Student: The target is the hydrogenase maturation factor HypA from Bacteroidota: MHELSIVMSIIQIAEQQAATANAAIIEEIELDIGTLSGIEMNAFEFAWQQAVKYTQLQYAVKNINRITGKAMCLDCDTEFAIERYDDACPFCGAHLLNIIQGKELRVKSLLVS

The starting nanobody, numbered sequentially, is: ELQLVESGGGLVQAGGSLTVSCAASGRTFSIESMGWSRQAPGKERELVAGISRGGSTNYADSVKGRFTISRDNAKNTLYLQMNSLKPEDTAMYYCAAEAWVPIPAGRLSLYDYWGQGTQVTVSG

Tutor: None of these binders has been made or assayed; all structures and outcomes are predictions.

Student: What does L108G+S109D do?

Tutor: Binder Leu108 rests against target Gln17, Leu110 and Val112, sharing a backbone hydrogen bond with that leucine; binder Ser109 grazes target Lys108 and Ser109. Predicted binding is sharply reduced. No reliable pose emerges, perhaps because glycine removes packing and loosens the loop, though either edit could be responsible.

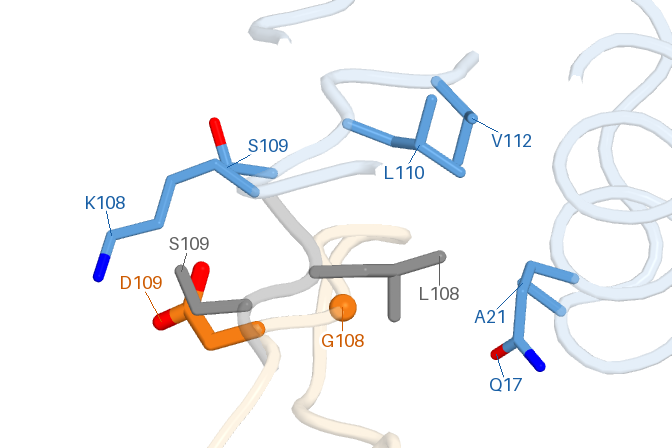
L108G+S109D near target Gln17, Lys108, Leu110 and Val112, with old side chains gray, new ones orange and target residues blue. Throughout, dashed lines are the polar contacts of just the one model drawn; some don't hold up in repeat predictions, and the text doesn't count them.

Student: And S30Q?

Tutor: Binder Ser30, in CDR1, hydrogen-bonds to target Gln17. Predicted binding is essentially unchanged. Glutamine makes the same bond, so either polar residue seems adequate. The starting design remains the running best.

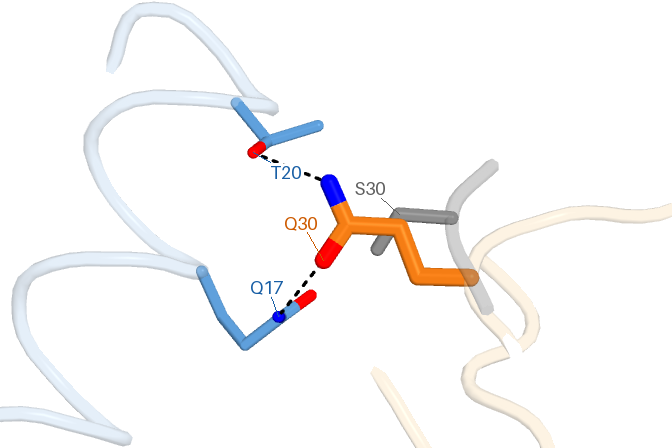
S30Q beside target Gln17 and Thr20.

Student: What about R107E?

Tutor: Binder Arg107, in CDR3, forms a salt bridge with target Glu28 and lies against target Leu111. The edit is predicted to destabilize the complex greatly. The binder has no dependable placement, plausibly because two negative charges would now meet.

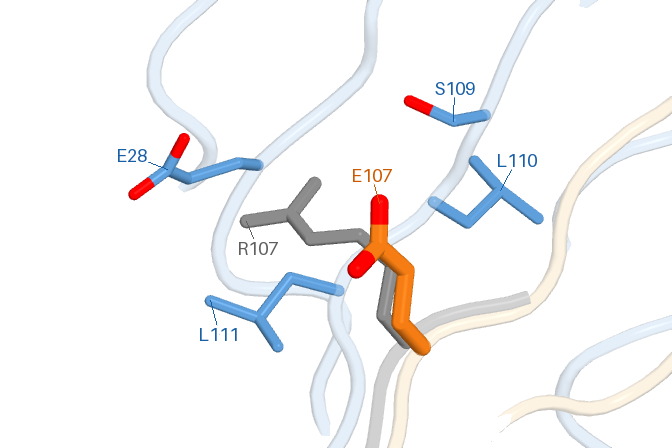
R107E with target Glu28 and Leu111.

Student: And R107M?

Tutor: This replaces the same arginine at target Glu28 and Leu111. Predicted binding is reduced, though less severely. The pose is again uncertain. Methionine avoids repulsion but cannot form a salt bridge, suggesting that packing alone is insufficient here.

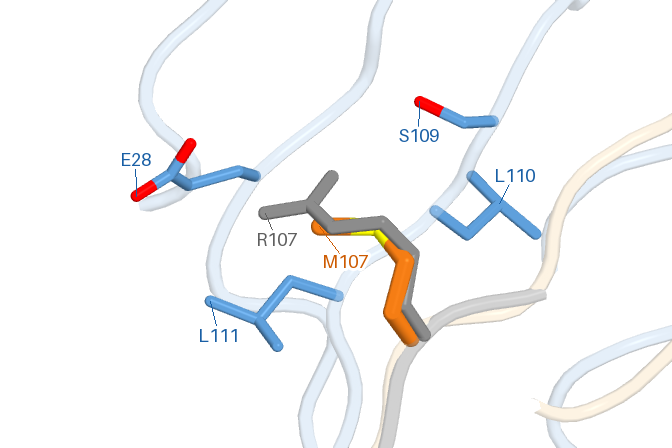
R107M with target Glu28 and Leu111.

Student: How does S109R fare?

Tutor: Binder Ser109 only brushes target Lys108 and Ser109. Predicted binding is improved, making this the running best. The arginine sits near the similarly charged target Lys108, so its contacts do not explain the gain.

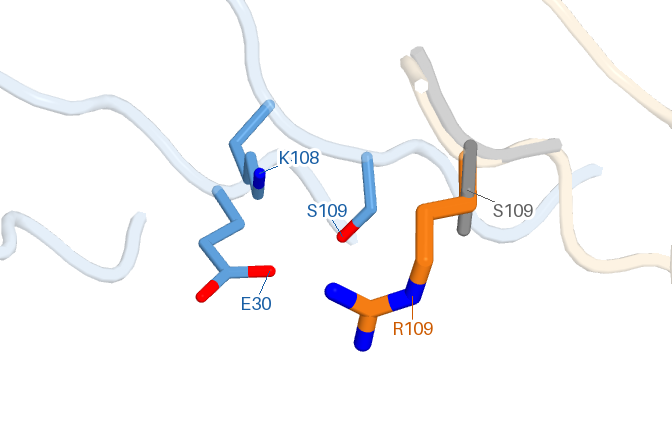
S109R among target Glu30, Lys108 and Ser109.

Student: What happens with E98W+W100L+L108F?

Tutor: Binder Glu98 pairs with target Arg106, binder Trp100 covers target Gln17 and Val107 through Leu110, and binder Leu108 contacts target Gln17 and Leu110. Predicted binding holds level, so the edits are not kept. The pose differs: binder Trp98 now meets target Gln17, Val107 and Leu110, binder Leu100 skims target Ala21 and Val112, and binder Phe108 bonds backbone to backbone with that valine. The new tryptophan may be standing in for the old.

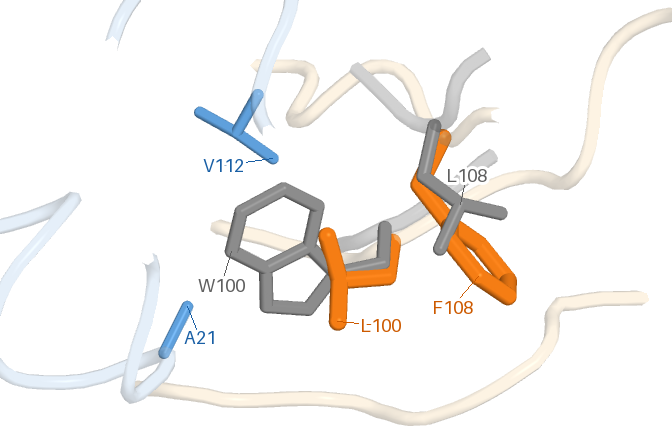
W100L+L108F near target Ala21 and Val112, with the old binder laid onto the new pose.

Student: And W100Y+R107F+L108H?

Tutor: Binder Trp100 and Leu108 both lean on target Gln17 and Leu110, while binder Arg107 holds target Glu28. Predicted binding falls far below the running best. No credible pose remains, possibly because the salt bridge and hydrophobic packing are disturbed together.

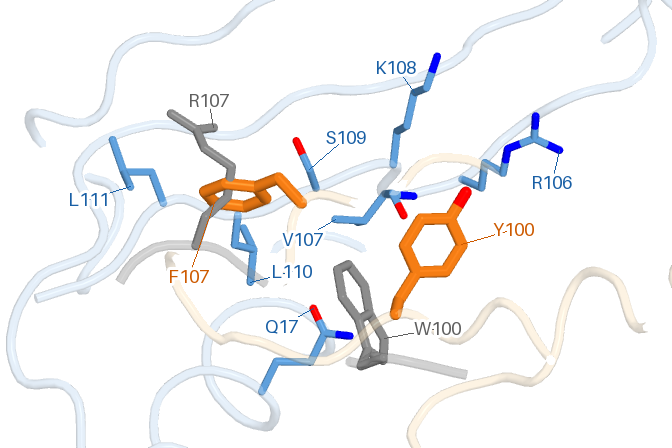
W100Y+R107F with target Gln17 and Arg106 through Leu111.

Student: What does W100Q+R109G give?

Tutor: Binder Trp100 spans target Gln17 and the strand around target Val107; binder Arg109 lies near target Lys108. A large destabilization is predicted, with no trustworthy pose. Losing the broad aromatic ring probably hurts, but glycine's flexibility may also contribute.

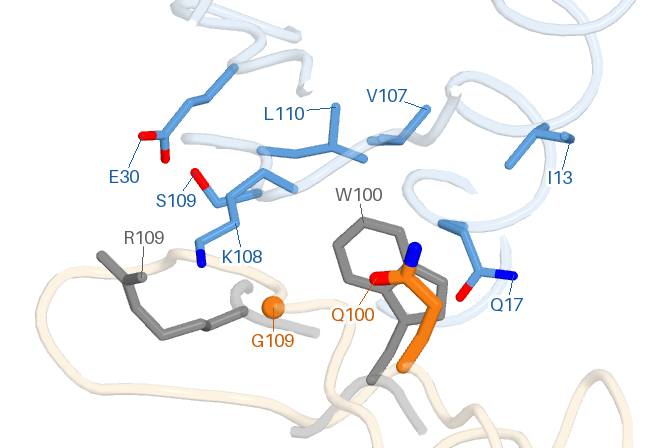
W100Q+R109G with target Gln17, Glu30, Val107, Lys108 and Leu110.

Student: How about S30I+L110Y+D112W?

Tutor: Binder Ser30 bonds to target Gln17, binder Leu110 meets target Lys108 through packing and a backbone bond, and binder Asp112 forms a salt bridge with target Arg106. Predicted binding is greatly reduced. The binder cannot be placed reliably; lost polar partners and added bulk are both plausible causes.

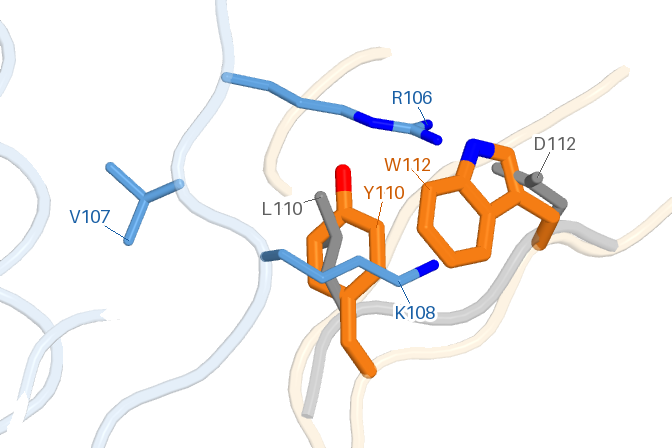
L110Y+D112W near target Arg106, Val107 and Lys108, with the variant laid onto the earlier pose.

Student: And F29D+A105S+G106S?

Tutor: Binder Phe29 and Ala105 lightly touch target Thr20 and Leu111, respectively, and binder Gly106 shares a backbone bond with target Val112. Predicted binding stays about the same, and the running best stands. Binder Asp29 has no lasting contact, while both serines preserve the earlier ones, presumably because small side chains fit there.

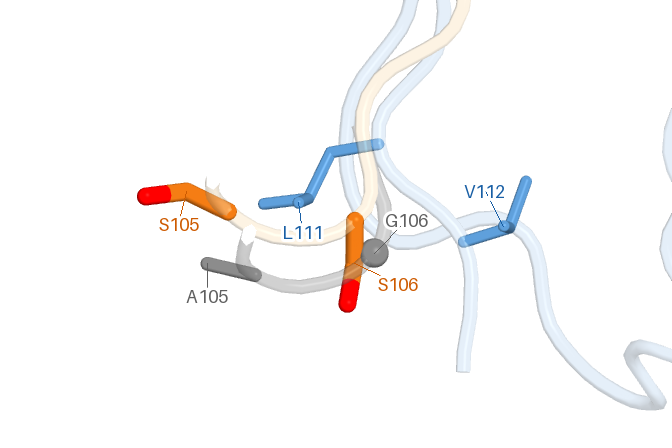
A105S+G106S beside target Leu111 and Val112.

Student: What about N58D+P102R?

Tutor: Neither binder Asn58, in CDR2, nor Pro102, in CDR3, steadily touches the target. The pair is predicted to stabilize the complex and joins S109R in the running best. Binder Arg102 reaches target Ala21, in a helix, while binder Asp58 finds no partner. That added packing may explain the gain, though neither edit is isolated.

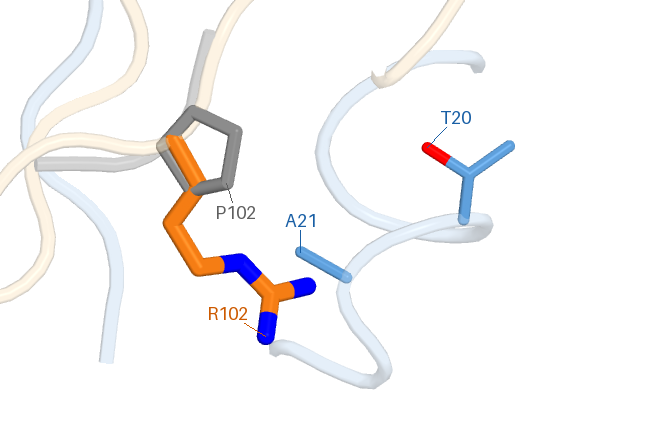
P102R beside target Thr20 and Ala21.

Student: What comes of F29D+Y111L?

Tutor: Binder Phe29 now rests on target Gln17, Thr20 and Ala21; binder Tyr111 has no persistent contact. Predicted binding is about unchanged, so neither edit is kept. Neither new residue engages the target, binder Arg109 leaves target Ser109, and binder Asp112 loses its salt bridge. Why these losses cost so little is unclear.

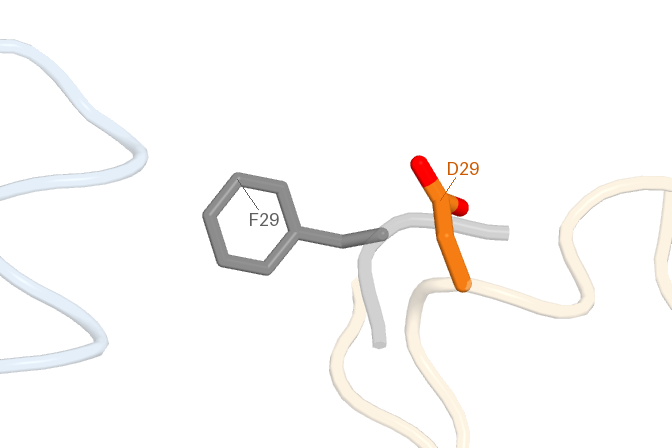
F29D, with the old binder laid onto the new pose.

Student: And I103S+A105G?

Tutor: Binder Ile103 makes no steady contact, and binder Ala105 grazes target Leu111. The variant ties the running best in predicted binding and is set aside. Binder Ser103 stays free and binder Gly105 skims target Leu111 and Val112, suggesting that both positions are peripheral.

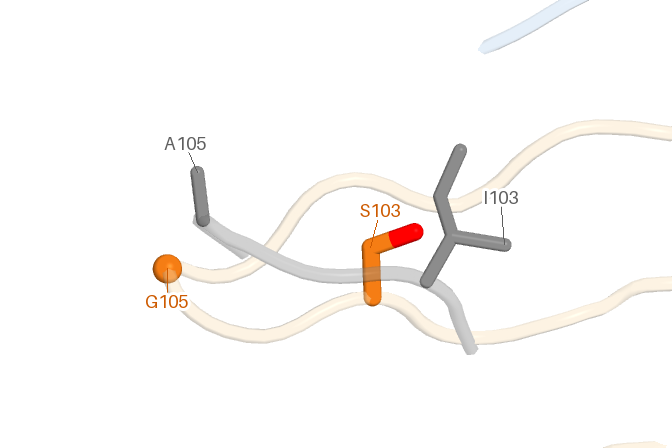
The binder around I103S+A105G.

Student: What about the combination F29D+I103S+A105G?

Tutor: Of these binder residues, only Phe29 has substantial contacts, with target Gln17, Thr20 and Ala21. Predicted binding is improved, and all three edits enter the running best. Binder Asp29 and Ser103 have no steady partners, and Gly105 only light ones. Binder Trp100 and Leu108 shed some packing, and binder Glu44 approaches the like-charged target Glu79. Comparison with the previous variant points to F29D helping in this background, but the contacts do not say why.

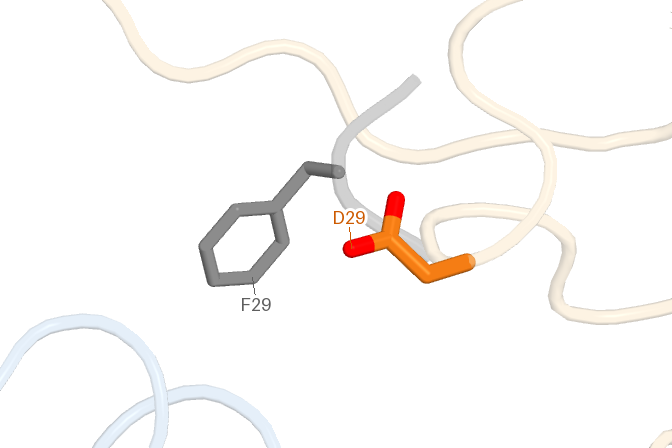
F29D, with the earlier binder superimposed on the new pose.

Student: How does E98M+G105Q+R107K do?

Tutor: Binder Glu98 and Arg107 form salt bridges with target Arg106 and Glu28, respectively; binder Gly105 brushes target Leu111 and Val112. The variant is predicted to destabilize the complex severely. All three replacements make only glancing contacts, and binder Arg102 loses a hydrogen bond to the backbone of target Thr20. The two missing salt bridges probably matter; lysine keeps the charge here but not the pairing.

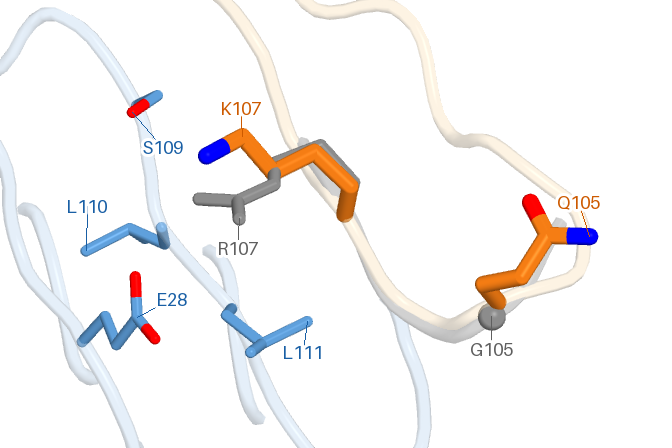
G105Q+R107K near target Glu28 and Ser109 through Leu111.

Student: And G106W+R109Y+L110M?

Tutor: Binder Gly106 and Leu110 share backbone bonds with target Val112 and Lys108, respectively, and binder Arg109 now pairs with target Glu30 while touching target Ser109. Predicted binding drops steeply. Both backbone bonds survive, and binder Trp106 adds packing against target Val112, but the tyrosine retains only the serine contact. Binder Arg102 also lets go of target Thr20 and Ala21. The lost salt bridge and helix contacts likely outweigh the extra packing.

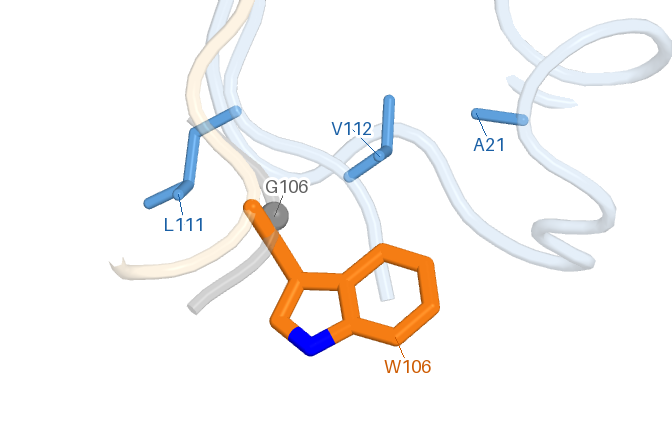
G106W near target Ala21, Leu111 and Val112.

Student: Which design is best overall?

Tutor: The one carrying F29D+N58D+P102R+I103S+A105G+S109R. Its predicted binding is greatly improved over the start, with moderate confidence in the interface: ELQLVESGGGLVQAGGSLTVSCAASGRTDSIESMGWSRQAPGKERELVAGISRGGSTDYADSVKGRFTISRDNAKNTLYLQMNSLKPEDTAMYYCAAEAWVRSPGGRLRLYDYWGQGTQVTVSG

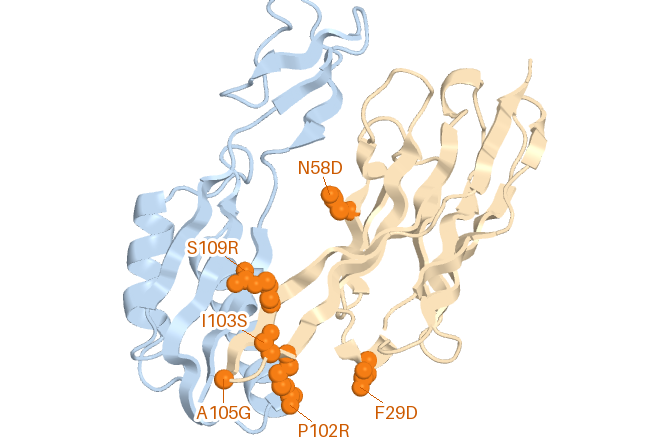
The final complex, with the target pale blue, the binder pale orange and side chains that differ from the start as orange spheres.

Student: What does this target want from a binder?

Tutor: The predictions favor a CDR3 running along the target's strand, with binder Gly106, Leu108 and Leu110 bonding backbone to backbone with target Val112, Leu110 and Lys108, respectively. A large aromatic, binder Trp100, covers target Gln17, Val107 and Leu110, the two binder leucines add hydrophobic packing, and binder Arg102 reaches the helix at target Thr20 and Ala21.

They also favor complementary charges: binder Arg107 and Arg109 facing target Glu28 and Glu30, and binder Glu98 and Asp112 facing target Arg106. In the framework, binder Lys43 pairs with target Asp77.

Binder positions 29, 103 and 105 tolerate small or polar residues, and 106 accepts serine. The predictions argue against replacing binder Arg107 and, from combined edits only, against removing the tryptophan without a substitute, putting glycine at binder 108 or 109, or trading salt bridges for bulk.